The target is a DUF2190 family protein from Gammaproteobacteria: MRIADGNKIDLTAPIGGFIKDVPAKYGSLIVVPNYSAKEGQVVSCTYRGLFDGPIKAGDSPTFTGEDAYFHDGEFTKTLPVGDGAVTVPVGVFIDNGVLLMGFSVSG

The starting binder is an antibody Fv: VH: EVQLLESGGGLVQPGGSLRLSCAASGFTFSDDIMSWVRQAPGKGLELVSDISRNVGGPATYYSDSVKDRFTISRDDSKNTLYLQMNSLRAEDTAVYYCTVEGSLYFDYWGQGTLVTVSS VL: DIQLTQSPSSLSASVGDRVTITCRASQSIRNSYYDVLHWYQQKPGKAPKLLIYRASSLQSGVPSRFSGSGSGTDFTLTISSLQPEDFATYYCQHSYTPPGTFGGGTKVEIK

The predicted pose of the binder on its target:
């Protein structure tokens, strides 16, 4: 049985806090906090939906459903490299935004 | 336009009490962390207290210099932030600013209200 | 608590000068994505005003002569060409862990 609408989850803000509308990696999940919260405070976060960014400057996605990756706090069409890089898509570029799909992004 | 208007400052004797109020408008008050920051004459800025969104009871912070003497509170139905100041001391003399921590920094400030603690 | 040390505590400069102010944190204040260090301007008798958020992002309405740089523990506020309205006291502040503390301030005076 569905417990919630399926796009949101309450999370405890980590060290450094959550900032409203700024995406963050929380374990294996990319989330967008709905409010700012200091470390230890519980806050509603969205893990699926269409977002306008932030998109890495210079990437110029065509918004045709191409894979979107998450790196350094930004969405990018460029496959991230280096230790701890998330090499699994987090969603797609479509409709002039990023459709965040709620994938596990272990890496 | 965001507006923050402090009131309740004044002259008070040591050991006395004052209640500061901050009337807020132009934003969704209930969504934001609110804070009091003070500045003693000729000195720098000091965070006094902050209060989280009121979800299941708000979380509060107090600097060590005011802990157990000051109480921060908010009334979201009136868009008003409060600071109850008890057992006032000369070192509490300062301008007290109401601020919004909308993105974990102080992006909006009131004009300040002066509290003078003097015999 | 994280200590923020500003340098210099004061400086004198002329209109048109390039001015640099530093802020050093007692430990890193970078989360996974950005540095949670902010800069404020305060003129006498006025409330502080946000200039720069998250180390390098310019607040709306702030002139482009203001810029922020640095990462981790060492941060710099730069005014590229000082104007008469820029004579003020500047504060850094972090929001990394509670409590968010301020630096001691840097007073910029006309020479």
């Amino acid at each position: 049985m569905r417990i919630a609408d399926g796009n949101k989850i309450d999370l405890t803000a980590p060290i450094g806090g959550f900032i409203k509308d700024v995406p963050a990696k929380y374990g294996s999940l990319i989330v967008v906090p709905n409010y700012s919260a200091k470390e230890g405070q519980v806050v509603s976060c969205t893990y699926r939906g269409l977002f306008d960014g932030p998109i890495k400057a210079g990437d110029s996605p065509t918004f045709t459903g191409e894979d979107a990756y998450f790196h350094d706090g930004e969405f990018t069409k460029t496959l991230p490299v280096g230790d701890g890089a998330v090499t699994v898509p987090v969603g797609v570029f479509i409709d002039n935004g990023v459709l965040l799909m709620g994938f596990s992004v272990s890496g | 336009e965001v507006q923050l208007l402090e009131s309740g400052g004044g002259l008070v004797q040591p050991g006395g009490s004052l209640r500061l109020s901050c009337a807020a408008s132009g934003f969704t008050f209930s969504d934001d962390i609110m804070s009091w920051v003070r500045q003693a004459p000729g000195k720098g800025l000091e965070l006094v207290s902050d209060i989280s969104r009121n979800v299941g009871g708000p979380a509060t912070y107090y600097s060590d210099s005011v802990k157990d003497r000051f109480t921060i509170s908010r009334d979201d139905s009136k868009n008003t932030l409060y600071l109850q100041m008890n057992s006032l001391r000369a070192e509490d003399t300062a301008v007290y600013y109401c601020t919004v921590e909308g993105s974990l920094y102080f992006d909006y400030w009131g004009q300040g209200t002066l509290v003078t603690v003097s015999s | 608590d994280i200590q923020l040390t500003q340098s210099p505590s004061s400086l004198s400069a002329s209109v048109g000068d390039r001015v640099t102010i530093t802020c050093r944190a007692s430990q890193s204040i970078r989360n996974s994505y950005y540095d949670v260090l902010h800069w404020y301007q305060q003129k006498p008798g006025k409330a502080p005003k946000l200039l720069i958020y998250r180390a390098s992002s310019l607040q709306s309405g702030v002139p482009s002569r203001f810029s922020g740089s640095g990462s981790g523990t060492d941060f710099t506020l730069t005014i590229s060409s000082l104007q008469p309205e820029d004579f003020a006291t500047y504060y850094c502040q972090h929001s990394y862990t509670p409590p968010g503390t301020f630096g001691g301030g840097t007073k910029v005076e006309i020479k």

Binder residues carry HC or LC, for heavy or light chain, and are numbered sequentially along each; unprefixed residues are the target's. The site is mostly loops. At the start, K38 forms salt bridges with HC D50 and HC E101, while Y35 lies against HC D31 and HC R53. HC L104 and LC CDR3 cover the loop from I15 to I19, and LC Y33 reaches the strand residues A24, K25 and F70. Every structure and outcome here is computed, with a prediction standing in for an assay.

We begin with HC R53G and LC T97I, and predicted binding falls steeply. The model cannot place this candidate reliably. Glycine removes the side chain that lay on Y35, and isoleucine alters the contact with I15; either could be responsible.

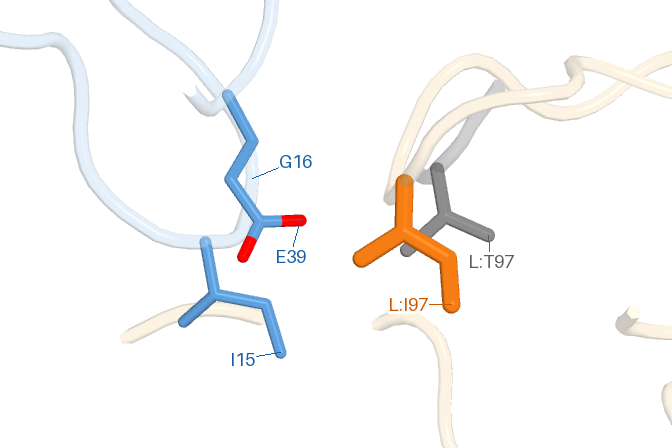
LC T97I near target I15, G16 and E39, with the old side chain gray, the new one orange and target residues blue. The close-ups each come from a single predicted structure, whose polar contacts are dashed; the description keeps to bonds found in a majority of the models.

With HC R53W and LC R54L, the antibody is less likely to bind, by the model. The arginines touched Y35 and I19 respectively. Hydrophobic replacements might seem to suit those partners, but no dependable pose emerges.

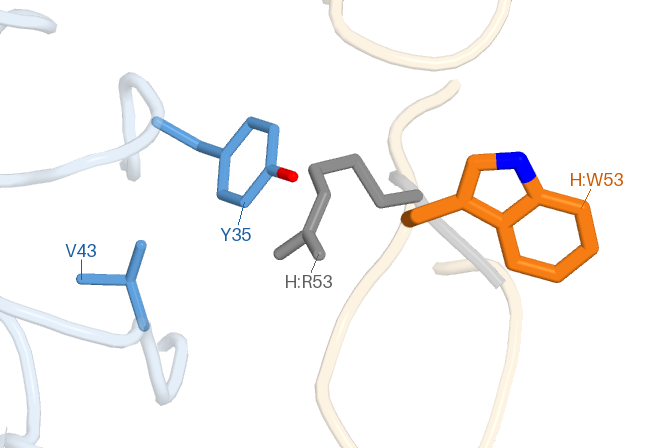
HC R53W beside target Y35 and V43.

HC L104R with LC Y33V sharply reduces predicted binding and leaves the pose uncertain. The leucine, in CDR3, sat against G17, I19, S36 and K38, so arginine plausibly brings unwelcome bulk and positive charge near the lysine. Valine, meanwhile, lacks the reach of the tyrosine that extended to F70.

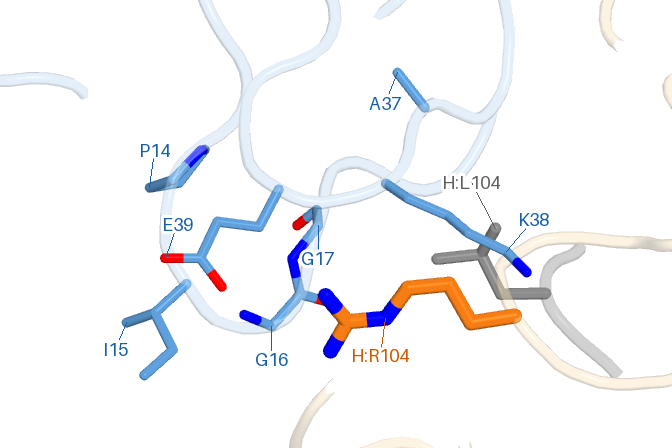
HC L104R laid onto the earlier pose, with target P14 to G17 and A37 to E39.

Next come LC Y34F and LC T97G, which lower predicted binding. Phenylalanine keeps the tyrosine's contacts with I19 and V22, whereas glycine gives up the threonine's contact with I15. That loss is the visible suspect, though the missing tyrosine hydroxyl may also matter.

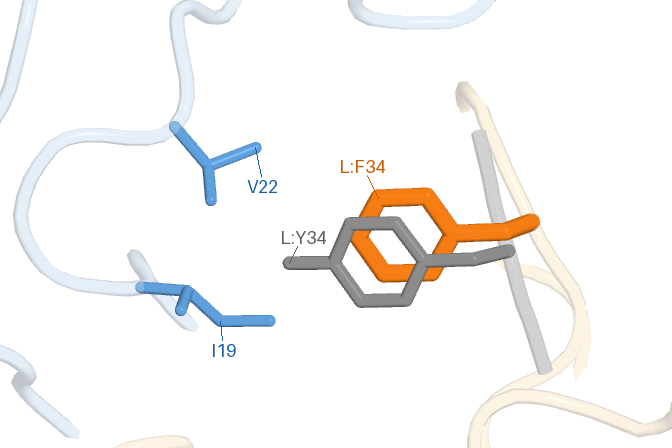
LC Y34F with target I19 and V22.

HC R53Y together with HC E101Q makes binding less likely, by the model. The tyrosine keeps Y35 and adds V43, but neutral glutamine only grazes S36 and K38, and LC Y96 loses its packing against G16. The broken salt bridge probably outweighs anything the ring offers.

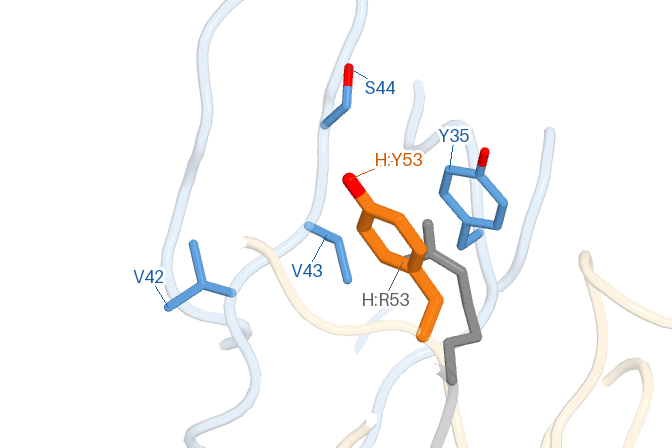
HC R53Y with target Y35, V42, V43 and S44.

For HC N54D, HC L104Y and LC G100P, predicted binding is greatly reduced, with no trustworthy pose. Of the three original residues, only the leucine held steady contacts. A tyrosine may crowd its place, although proline could also distort LC CDR3.

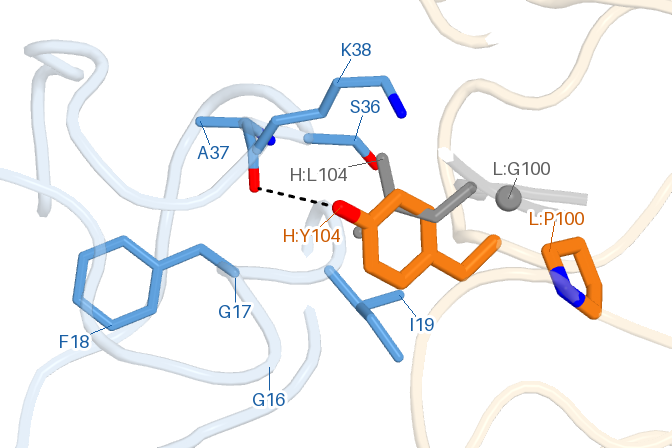
HC L104Y and LC G100P, with target G16 to I19 and S36 to K38.

Now take LC Y33E, LC V36A and LC Y96G: predicted binding improves. The glutamate, in CDR1, retains the tyrosine's packing on A24 and F70 and its hydrogen bond to the K25 backbone, and adds one to the G73 backbone. The alanine brushes G16. The glycine gives up packing on I15 and G16 but keeps the backbone hydrogen bond to G16, which needs no side chain. LC N31 now packs on I15 and bonds to its backbone, HC L104 gains A37, and LC T97 loosens from I15. Smaller side chains may let the loops settle closer, though no single change can take the credit. All three enter the working design.

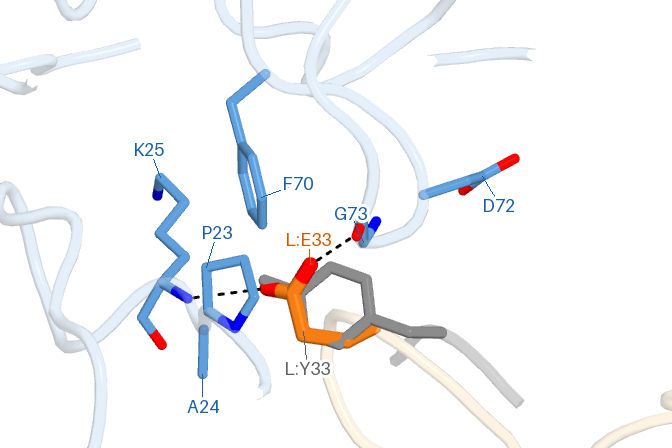
LC Y33E with target P23, A24, K25, F70, D72 and G73.

Adding HC G56L and LC S32T reduces predicted binding. The leucine, like the glycine before it, finds no lasting partner, and the threonine skims K25 as serine did. LC T97 even gains a hydrogen bond to E39, so the contacts do not explain the decline.

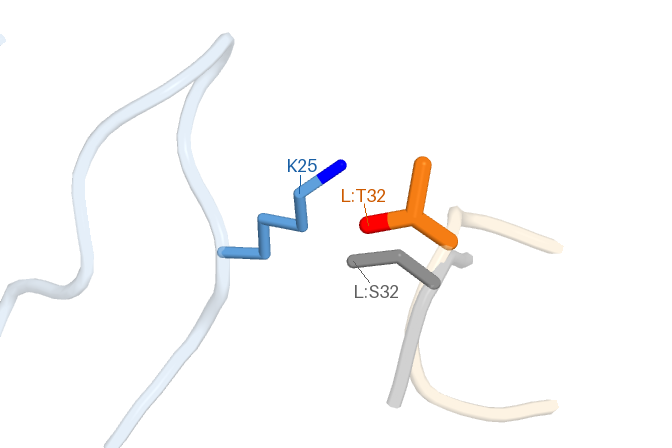
LC S32T beside target K25.

HC S103D with LC P98A leaves predicted binding essentially unchanged. Aspartate rests on I19, which serine only brushed, and alanine keeps the proline's contact with K38 but loses E39. HC Y61 picks up K38 and Q41, while HC L104 loses S36. Gains and losses seem to cancel, and neither change is kept.

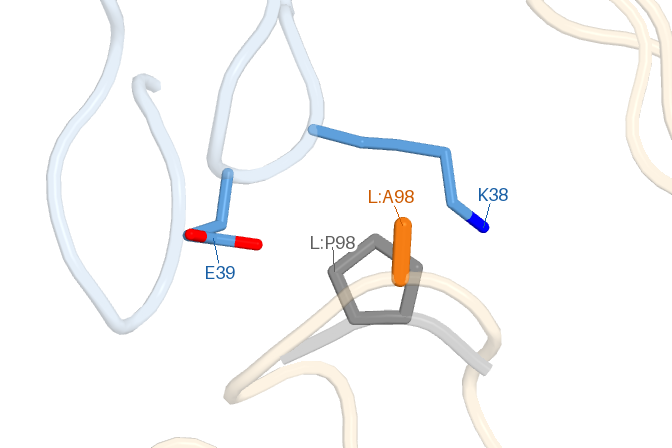
LC P98A with target K38 and E39.

The candidate carrying HC R53H and HC L104F is far less likely to bind, by the model, and its placement is unresolved. Histidine shortens the residue facing Y35. Phenylalanine puts a ring where leucine fitted among G17, I19, S36 and A37, again suggesting limited room.

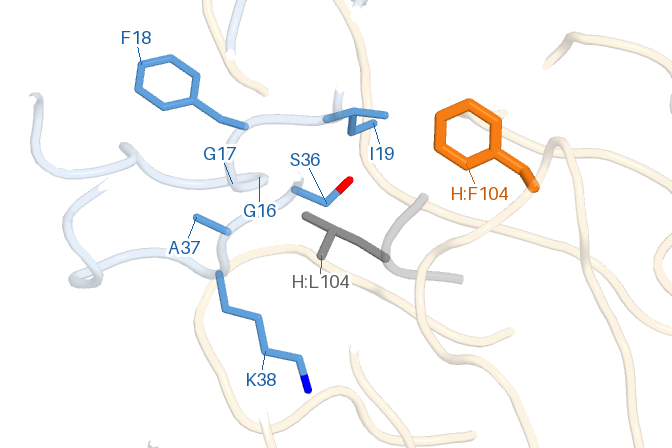
HC L104F laid onto the earlier pose, with target G16 to I19 and S36 to K38.

Pairing HC E101L with LC T97I cuts predicted binding heavily, and no convincing complex forms. Leucine cannot make the glutamate's salt bridge to K38. The threonine was only lightly touching I15 and E39, so the lost charge is the likelier cause.

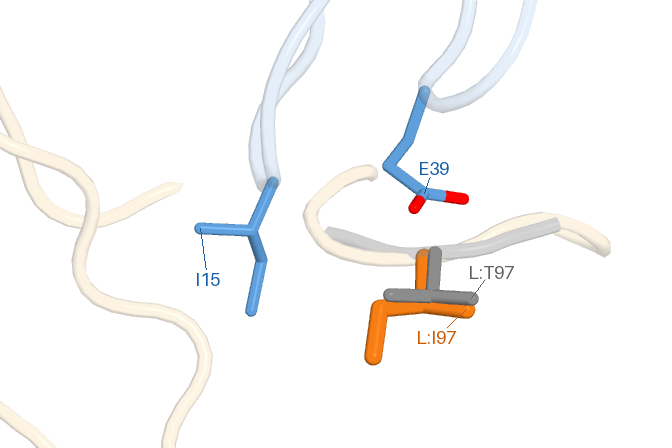
LC T97I laid onto the earlier pose, with target I15 and E39.

Then HC R53Y and HC G56L come together in CDR2, and binding becomes more likely, by the model. Where arginine packed only on Y35, tyrosine packs on Y35 and S36 and hydrogen-bonds to the S36 backbone. The leucine and HC V55 also close onto Y35, although HC D31 leaves it, HC I33 leaves K38 and HC L104 leaves I19. Each change appeared earlier in a candidate that lost ground. Here the salt bridges are intact, and the pair may cooperate in surrounding the aromatic ring. Both join the working design.

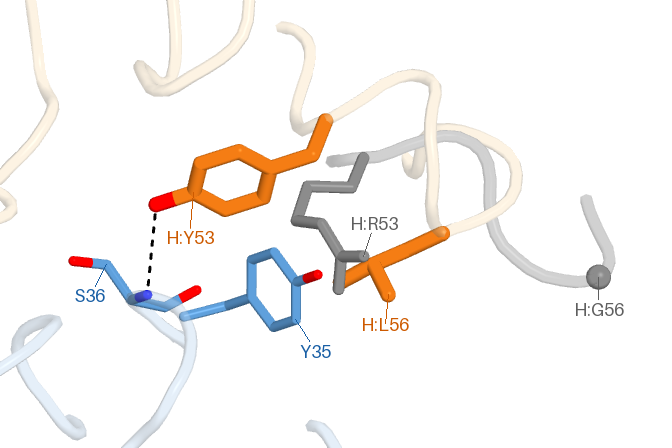
HC R53Y and HC G56L with target Y35 and S36.

With HC S103F, LC A36L and LC S95I, predicted binding drops a long way, and the model settles on no pose. These small residues lay at the edge of contact, the first by I19 and S36, the others by G16. Enlarging them may push the target's loops away.

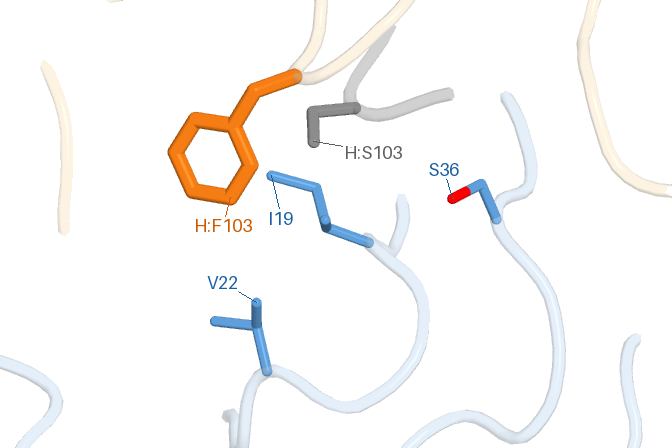
HC S103F with target I19, V22 and S36.

HC D50L and HC Y53S make binding much less likely, by the model. There is no reliable structure to inspect, but two anchors are removed at once: a salt bridge to K38 and the ring against Y35 and S36.

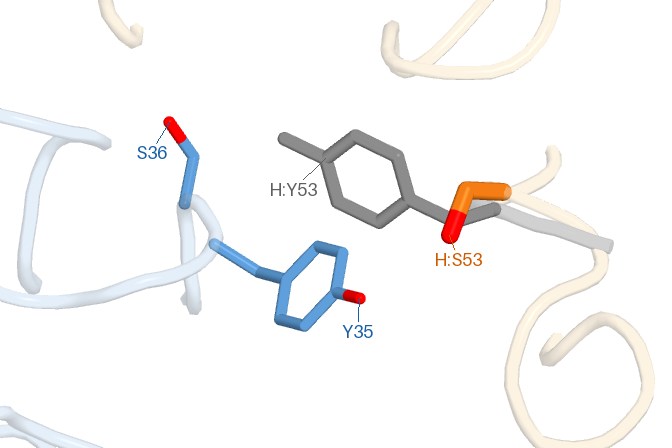
HC Y53S laid onto the earlier pose, with target Y35 and S36.

Under HC L56M and HC S103V, predicted binding is strongly reduced. Valine packs on I19 where serine hardly reached, but methionine fails to hold the leucine's contact with Y35. HC V55 also leaves Y35, and HC Y53 loses its packing and hydrogen bond at S36. New contacts with K20, K38 and Q41 apparently cannot make up for that cluster.

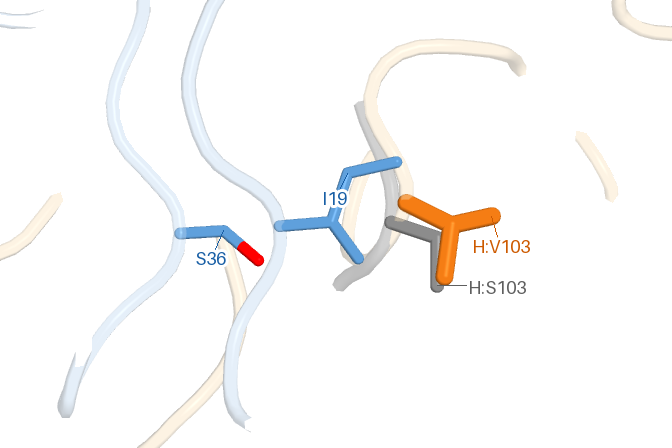
HC S103V with target I19 and S36.

LC G96E with LC T97S brings a large fall in predicted binding, and the pose is in doubt. Glutamate adds charge where glycine bonded to the G16 backbone, possibly too near E39. Serine drops a methyl group from the residue that packed on I15 and E39.

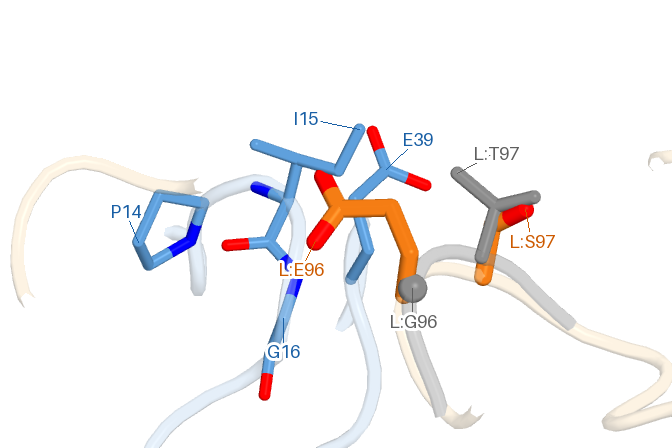
LC G96E and LC T97S laid onto the earlier pose, with target P14, I15, G16 and E39.

The best design overall therefore carries HC R53Y, HC G56L, LC Y33E, LC V36A and LC Y96G. It is far more likely to bind than the start, by the model, although its interface is predicted with only moderate confidence.

Its sequence is: VH: EVQLLESGGGLVQPGGSLRLSCAASGFTFSDDIMSWVRQAPGKGLELVSDISYNVLGPATYYSDSVKDRFTISRDDSKNTLYLQMNSLRAEDTAVYYCTVEGSLYFDYWGQGTLVTVSS VL: DIQLTQSPSSLSASVGDRVTITCRASQSIRNSEYDALHWYQQKPGKAPKLLIYRASSLQSGVPSRFSGSGSGTDFTLTISSLQPEDFATYYCQHSGTPPGTFGGGTKVEIK

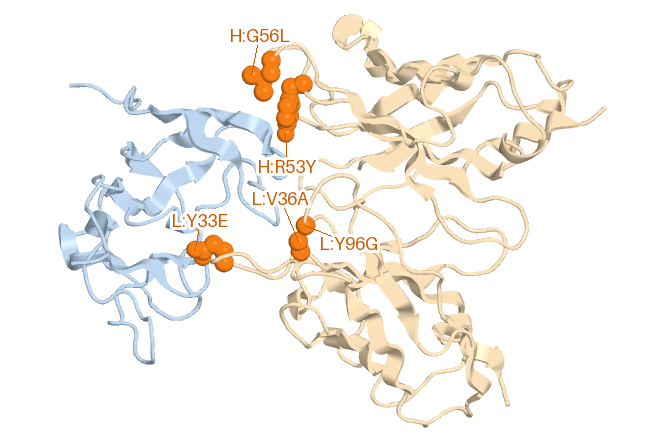
The whole final complex, with the target pale blue, the binder pale orange and side chains that differ from the start as orange spheres.

So what does this target want? Changes always came in groups, so the lessons for single positions are inferences. The predictions favor acids at HC D50 and HC E101 to pair with K38, and an aromatic and aliphatic cluster around Y35, made of HC Y53, HC V55 and HC L56. They favor leucine at HC 104, against G17 and K38. Exposed target backbone is met by hydrogen bonds: HC Y53 and HC G102 to S36, LC N31 to I15, LC Y34 and LC G96 to the G16 loop, and LC S32 and LC E33 to K25. LC T97 covers I15 and E39.

The predictions argue against neutralizing either acid at K38, putting rings or arginine at HC 104, loosening the Y35 cluster, or replacing LC T97. Beside G16, they favor keeping LC 36, LC 95 and LC 96 small.